# Changing a minibinder against a Cyanophyceae nucleotidyl transferase domain protein

The target is a polymerase nucleotidyl transferase domain-containing protein from Cyanophyceae.

Target sequence: MLNLHGSYSKNINLPFDPIKNFCTKWQVSELALFGSVLRDDFRPDSDIDLLVTFSPDADWSLFDHIQMQQELTTILQRKVDLVSKRAIARSQNQIRRQEILSTAQVIYPTNTYVK

Starting binder sequence: SLLSEKELEKILQDLRIEGIKYLKKRFDFDINDPEHSRKFKKLFSKAVKEAKKEYKKNGYKNREEVIEELRKFIKIKDLQ

Here is the predicted structure of the unmutated complex.
């Protein structure tokens, strides 16, 4: 199911305008789905895993991140787990790093052209 | 309807625990790593000191106001 103001993942509806407004507010340069939401084992009570990258100028605190996670939970009407892409890229956990970075599906920014 | 000192201490203690759990899953943070622990304890202690200063000046109505004050501190860049 697709519309002009949203996008669709296999398992969830992604309201484009609230997500865009969130990313503008928090200086997000990239937001991506990962984890079970991209797979067939996603359940109705599963958390939505999101991978976030911020503009270089952003200087958010721990409690800013917690607030962001709460805002996304409201937007998506399901518990969100908001994970830092830069932290995962530096992680010593090679299995987790490889799985997340190789499977993540970017949902912001949206790309309306093909190069 | 301002928070008591006991209520403030409980909220700060809960937020410390919540913060450690949040960091572990999302930022490759391990409270058992001595360097991670040292950085977090230093930053959280500073944040609590400043939040208590604000409490003595104006008080807080609820947990949300305490969190709003804490948002000024514990920058992710300083933990990494």
């Amino acid at each position: 199911m697709l519309n002009l103001h949203g996008s669709y993942s296999k398992n969830i509806n992604l309201p484009f305008d609230p997500i865009k407004n969130f990313c503008t507010k928090w200086q997000v340069s990239e937001l991506a789905l990962f984890g079970s939401v991209l797979r067939d084992d996603f359940r109705p009570d599963s958390d939505i895993d999101l991978l976030v990258t911020f503009s270089p100028d952003a200087d958010w605190s721990l409690f800013d991140h917690i607030q962001m996670q709460q805002e996304l939970t409201t937007i998506l009407q399901r518990k969100v787990d908001l994970v830092s892409k830069r932290a995962i890229a530096r992680s010593q956990n090679q299995i987790r790093r490889q799985e997340i970075l190789s499977t993540a599906q970017v949902i912001y920014p949206t790309n309306t052209y093909v190069k | 309807s301002l928070l008591s000192e006991k209520e403030l201490e409980k909220i700060l203690q809960d937020l410390r625990i919540e913060g450690i759990k949040y960091l572990k899953k999302r930022f490759d943070f391990d409270i058992n790593d001595p360097e991670h622990s040292r950085k977090f304890k230093k930053l959280f202690s500073k944040a609590v000191k400043e939040a208590k200063k604000e409490y003595k000046k104006n008080g807080y109505k609820n947990r949300e106001e305490v969190i709003e004050e804490l948002r000024k501190f514990i920058k992710i860049k300083d933990l990494q």

All structures and binding effects described here come from computation, and none is an experimental measurement.

## Design 1: K77R

Binder Lys77, in a loop near the C-terminus, rests against target Asp59. Replacing it with arginine is predicted to be neutral, so the starting sequence remains the current lead. Arginine keeps the contact and adds a salt bridge to Asp59, apparently with little net benefit.

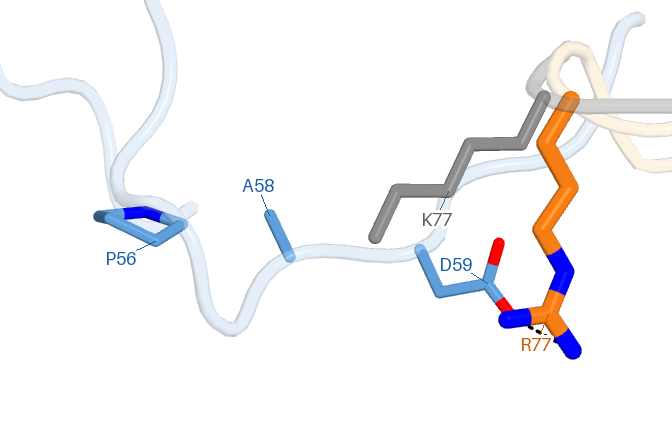
K77R near target Pro56, Ala58 and Asp59, with the old side chain gray, the new one orange and target residues blue. Only one of the repeated predictions is pictured each time, with dashes for its possible hydrogen bonds; only those that persist from model to model count as bonds in the text.

## Design 2: R26Q

Arg26, in the binder's first helix, forms a salt bridge with target Asp81, hydrogen-bonds to Gln69, packs against Leu82 and Val83, and pairs its backbone with that of Ser84. With glutamine here, predicted affinity decreases sharply. Gln26 reaches only Val83 and the Leu82 backbone, probably because it lacks arginine's length and charge.

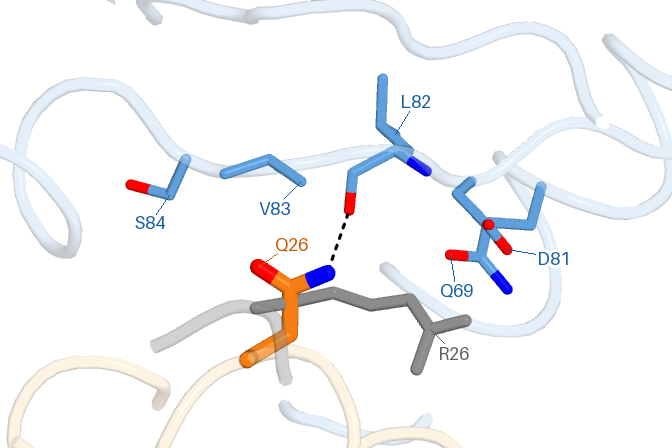
R26Q with target Gln69, Asp81, Leu82, Val83 and Ser84.

## Design 3: L23V

Leu23, also in the binder's first helix, packs against target Leu62. Shortening it to valine is expected to help, and this design becomes the current lead. Val23 still touches Leu62. Elsewhere, binder Tyr22 gains hydrogen bonds to target His65 and Gln69, and binder Asp28 pairs with target Arg96, although some packing on target Phe63 is lost. The smaller side chain may let the helix settle differently.

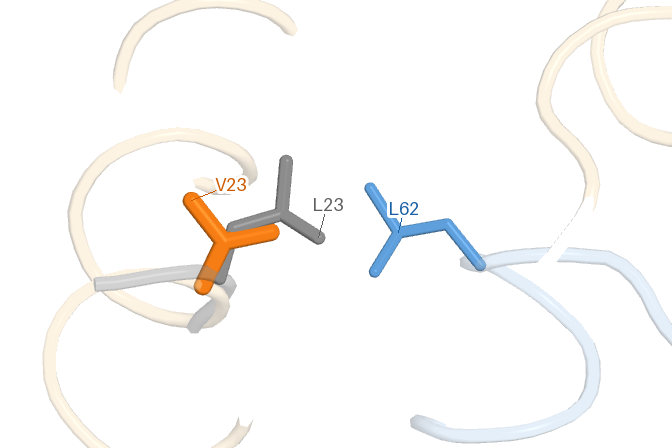
L23V beside target Leu62.

## Design 4: I74V

Binder loop residue Ile74 meets target Leu62 through both packing and a backbone hydrogen bond. Valine is predicted to be beneficial and joins L23V in the current lead. Both interactions survive, while binder Leu15 regains target Phe63 and binder Phe40 reaches Leu62. Removing a methyl group may allow a closer fit around these hydrophobic side chains.

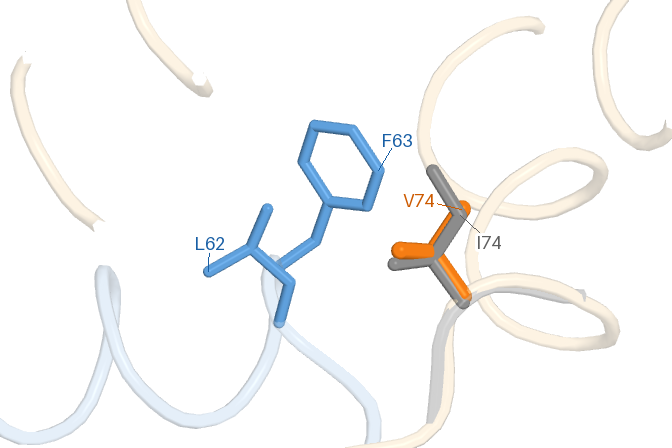
I74V beside target Leu62 and Phe63.

## Design 5: Y22M

Tyr22, in the binder's first helix, lies across target Leu62, His65, Ile66 and Gln69 and hydrogen-bonds to His65, including its backbone. Methionine is expected to hurt. It covers the same residues but loses the hydrogen bonds, suggesting that a flexible hydrophobic chain only partly replaces a ring bearing a hydroxyl.

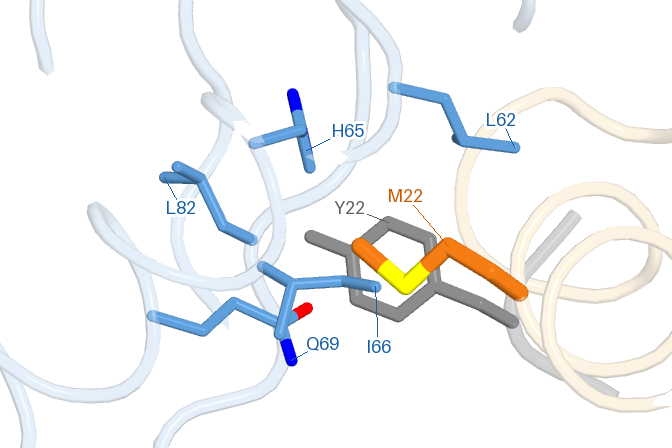
Y22M with target Leu62, His65, Ile66, Gln69 and Leu82.

## Design 6: K75Q

In the current lead, binder loop residue Lys75 packs against target Asp59 and Ser61, and engages Asp59 through a salt bridge and a hydrogen bond to its backbone. The change to glutamine is predicted to be very harmful. Gln75 only grazes target residues Asp59 to Ser61, so a long, positive side chain probably helps fasten the two loops together.

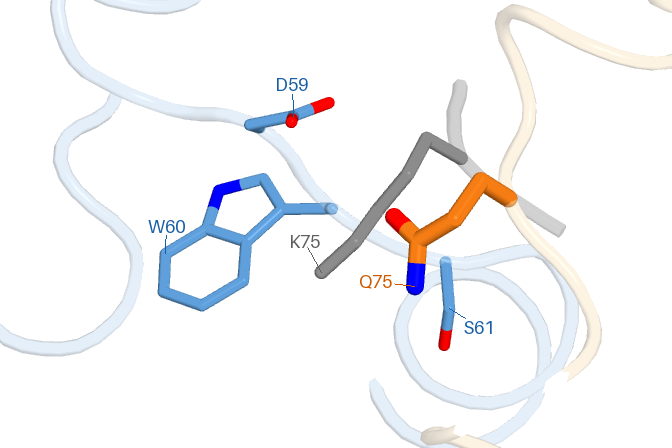
K75Q with target Asp59, Trp60 and Ser61.

## Design 7: I76H

Binder loop residue Ile76 nestles among target Phe54, Trp60, Ser61 and His65, with a backbone hydrogen bond to Trp60. Histidine is predicted to be strongly deleterious. The complex can no longer be modelled with confidence, so the new contacts are unknown. A polar ring may fit poorly in this largely aromatic site.

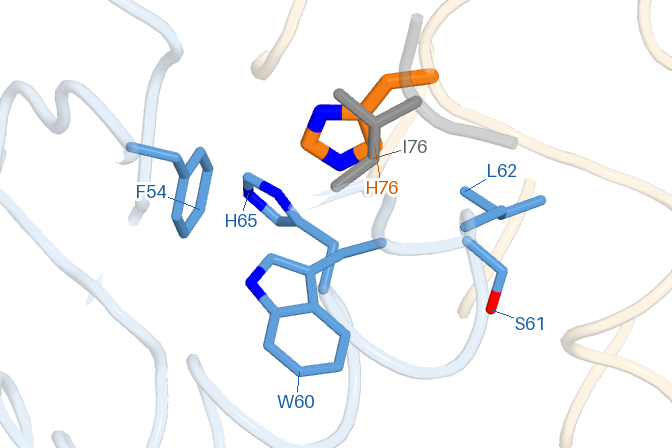
I76H among target Phe54, Trp60, Ser61, Leu62 and His65.

## Design 8: Y22E

Glutamate now replaces binder Tyr22, which spans target Leu62, His65, Ile66 and Gln69. Predicted affinity decreases steeply. Glu22 touches Ile66 and hydrogen-bonds to Gln69 but leaves Leu62 and His65. A carboxylate is probably a poor cover for this partly hydrophobic helix face.

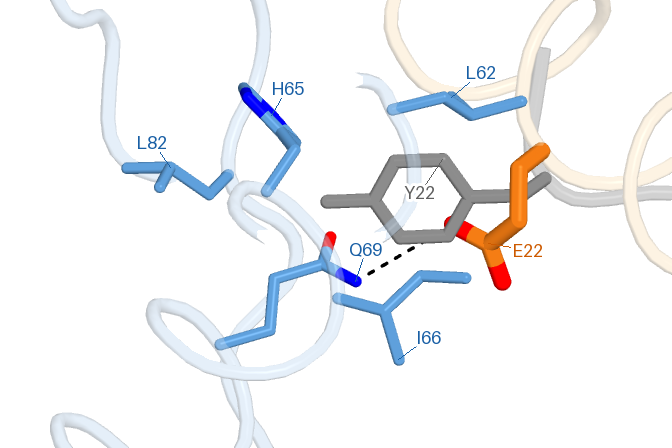
Y22E with target Leu62, His65, Ile66, Gln69 and Leu82.

## Design 9: L70H

Leu70, in the binder's third helix, packs against target Phe63. Histidine is predicted to be harmless but offers no advantage, so leucine stays. His70 makes no lasting contact with the target. Either the leucine contact matters little, or gains elsewhere, such as a salt bridge from binder Lys25 to target Asp49, offset its loss.

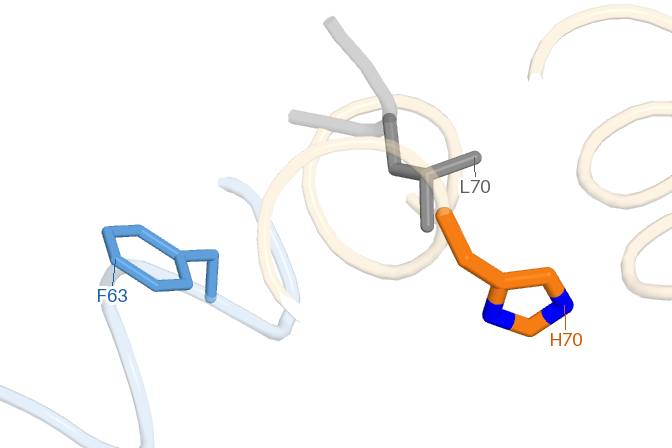
L70H near target Phe63.

## Design 10: I76W

Tryptophan takes the place of binder Ile76, which sits against target Phe54, Trp60, Ser61 and His65. This change is expected to hurt badly. As with histidine, no reliable binding arrangement emerges. Tryptophan is largely hydrophobic, so polarity alone is an unlikely explanation: the site may simply lack room for a ring.

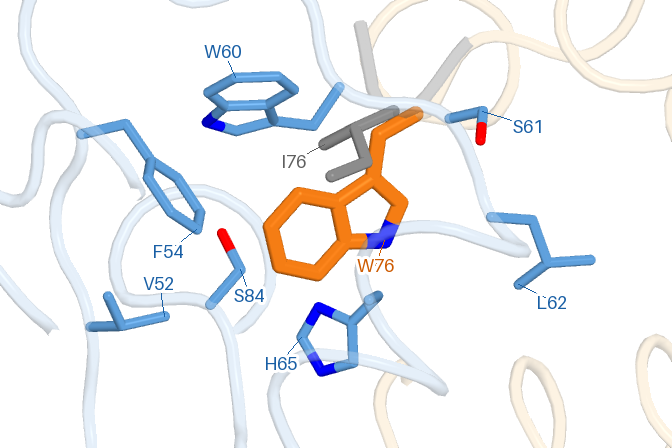
I76W among target Val52, Phe54, Trp60, Ser61, Leu62, His65 and Ser84.

## Design 11: R26K

Lysine preserves the charge of binder Arg26, which contacts target Gln69 and the strand from Asp81 to Ser84. The substitution is predicted to be highly deleterious. Lys26 keeps the Asp81 salt bridge and the hydrogen bonds to Gln69 and Ser84, but no longer packs against Leu82 or Val83. Charge alone seems insufficient, and arginine's longer reach and flat guanidinium group may matter too.

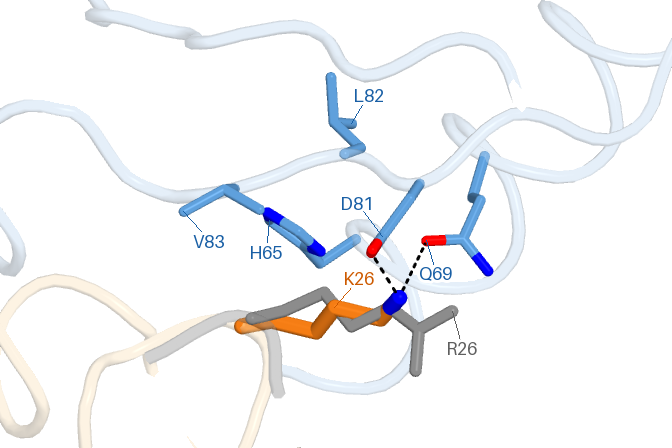
R26K with target His65, Gln69, Asp81, Leu82 and Val83.

## Design 12: I67V

Ile67, in the binder's third helix, touches target Phe63. Trimming it to valine is predicted to be neutral, and the current lead is unchanged. Val67 still reaches Phe63, so the extra methyl group appears dispensable.

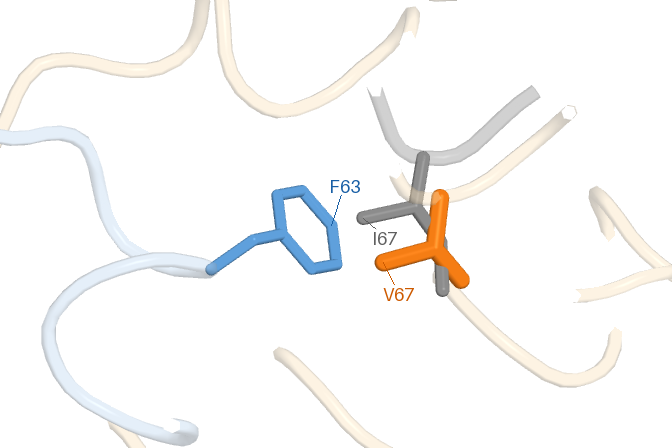
I67V beside target Phe63.

## Design 13: R71K

Arg71, further along the same binder helix, forms a salt bridge with target Asp64. With lysine, predicted affinity increases, and the current lead now carries L23V, I74V and R71K. Lys71 keeps the salt bridge and also packs against target Ser61, Phe63 and Asp64, while binder Val74 reaches Phe63. The slimmer side chain probably lies closer to the start of this target helix.

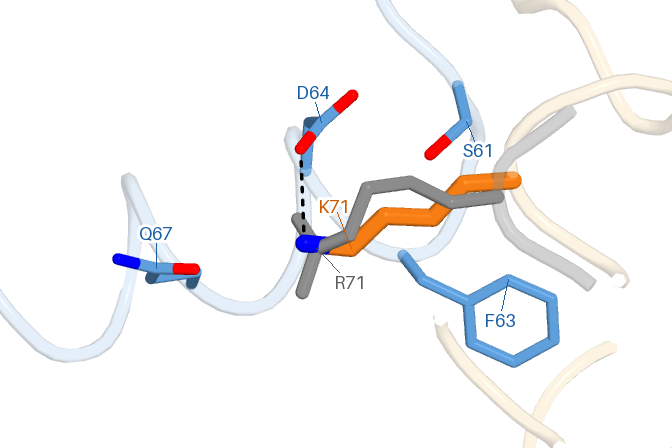
R71K with target Ser61, Phe63, Asp64 and Gln67.

## Design 14: K77L

In the current lead, binder Lys77 forms a salt bridge with target Asp59. Leucine is predicted to be harmless, though with no gain it is not adopted. Leu77 has no persistent target contact. Together with K77R, this suggests that the position contributes little, perhaps because binder Lys75 already pairs with Asp59.

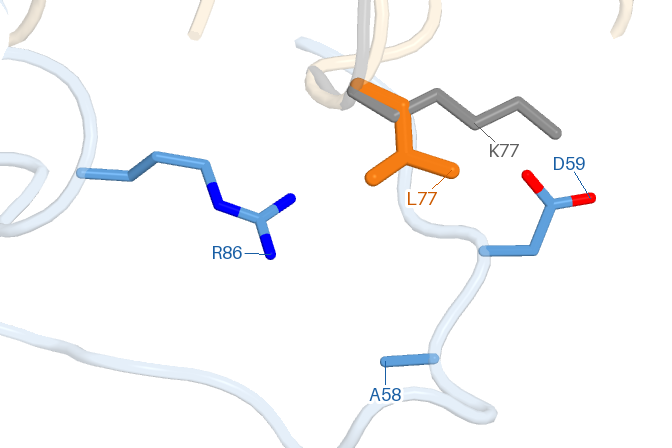
K77L near target Ala58, Asp59 and Arg86.

## Design 15: R26N

Asparagine replaces binder Arg26, which engages target Gln69, Asp81, Leu82 and Ser84 and lies near positively charged Lys79. The change is expected to hurt considerably. Like glutamine, Asn26 only touches Val83 and hydrogen-bonds to the Leu82 backbone. Any relief from repulsion by Lys79 seems small beside the lost interactions.

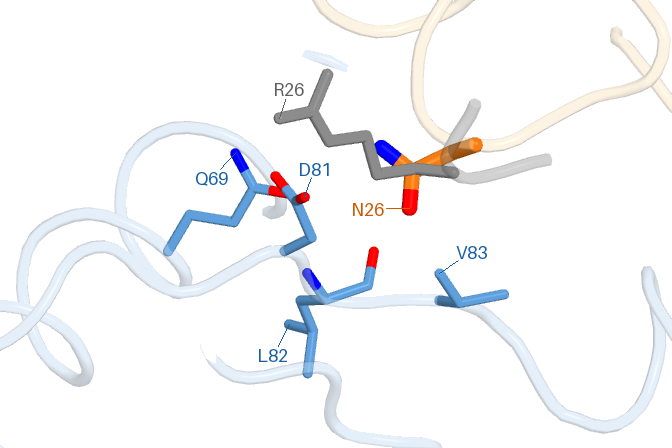
R26N with target Gln69, Asp81, Leu82 and Val83.

## Design 16: Q80Y

The binder's C-terminal Gln80 hydrogen-bonds to target Ser84, packs against Arg86, and bonds to Arg90 through its backbone. Tyrosine leaves predicted affinity about the same and is not kept. It loses the Ser84 bond but retains both arginine contacts, which apparently do not require glutamine.

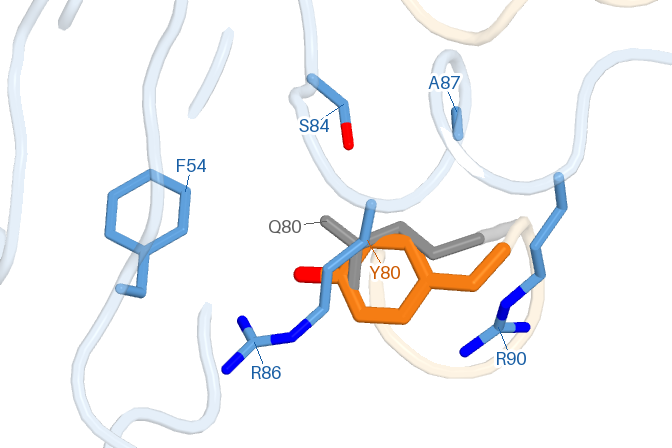
Q80Y with target Phe54, Ser84, Arg86, Ala87 and Arg90.

## Design 17: I76V

Valine removes a methyl group from binder Ile76, in the site lined by target Phe54, Trp60, Ser61 and His65. The effect is predicted to be neutral, and isoleucine stays. Val76 preserves the packing and the backbone bond to Trp60. Set against histidine and tryptophan, this suggests a preference for compact, branched aliphatic side chains.

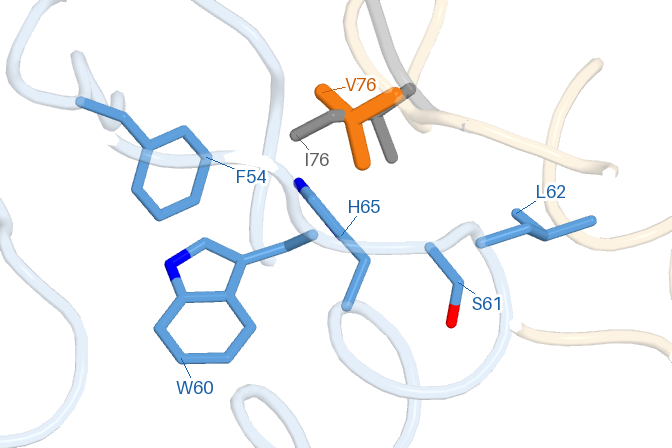
I76V among target Phe54, Trp60, Ser61, Leu62 and His65.

## Design 18: Y22T

Threonine keeps a hydroxyl in place of binder Tyr22, which hydrogen-bonds to target His65 and covers the helix around it. This is predicted to be severely harmful. Thr22 touches only target Leu62 and Ile66, and is probably too short to reach further. Methionine, which preserves the full spread of packing, costs less than threonine or glutamate, so both coverage and hydrogen bonding seem to count.

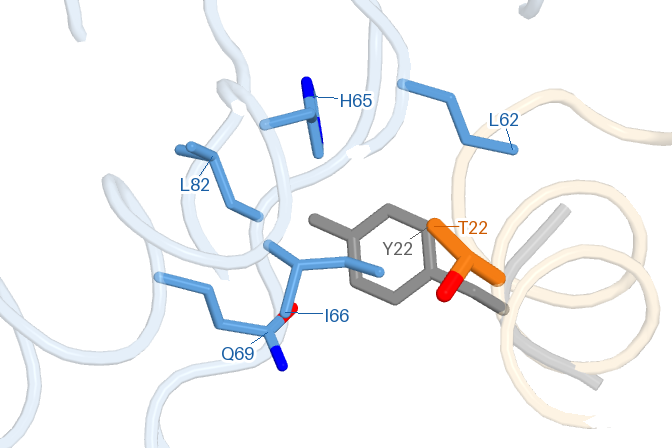
Y22T with target Leu62, His65, Ile66, Gln69 and Leu82.

## Design 19: R26E

Glutamate reverses the charge of binder Arg26, the salt-bridge partner of target Asp81. Predicted affinity decreases greatly. Glu26 packs against target Asp81 and Leu82, but sets negative charges side by side and loses the hydrogen bonds to Gln69 and Ser84. Repulsion probably contributes, although the neutral and lysine variants suggest that losing arginine is costly in itself.

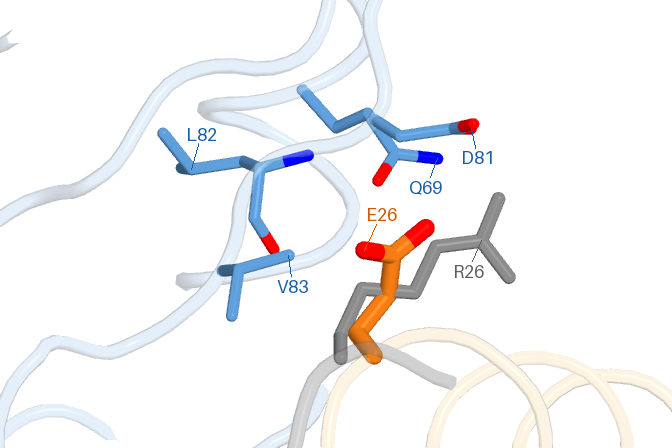
R26E with target Gln69, Asp81, Leu82 and Val83.

## What the predictions favor

The best design is Design 13, which combines L23V, I74V and R71K. Its interface is modelled with confidence, and it is predicted to bind far better than the starting design.

Final binder sequence: SLLSEKELEKILQDLRIEGIKYVKKRFDFDINDPEHSRKFKKLFSKAVKEAKKEYKKNGYKNREEVIEELKKFVKIKDLQ

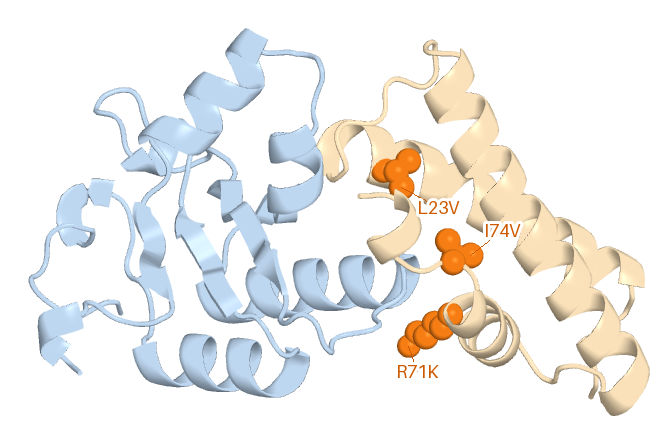
The final complex, with the target pale blue, the binder pale orange and side chains that differ from the start as orange spheres.

The predictions favor a binder anchored at positions 22, 26, 75 and 76. Tyr22 supplies a broad ring and a hydroxyl for the target helix around His65. Arg26 links target Gln69 to the strand bearing Asp81, and even lysine is a poor substitute. Lys75 offers a long, positive side chain to target Asp59, and position 76 needs isoleucine or valine beside target Phe54 and Trp60.

Around target Leu62, Phe63 and Asp64, slightly smaller side chains of the same chemistry are favored: valine at binder positions 23 and 74, and lysine at 71. Binder positions 67, 70, 77 and 80 tolerate the changes tried. The changes to avoid are rings at 76, loss of charge at 75, and replacement of Arg26 or Tyr22, especially a short or acidic residue in place of the tyrosine.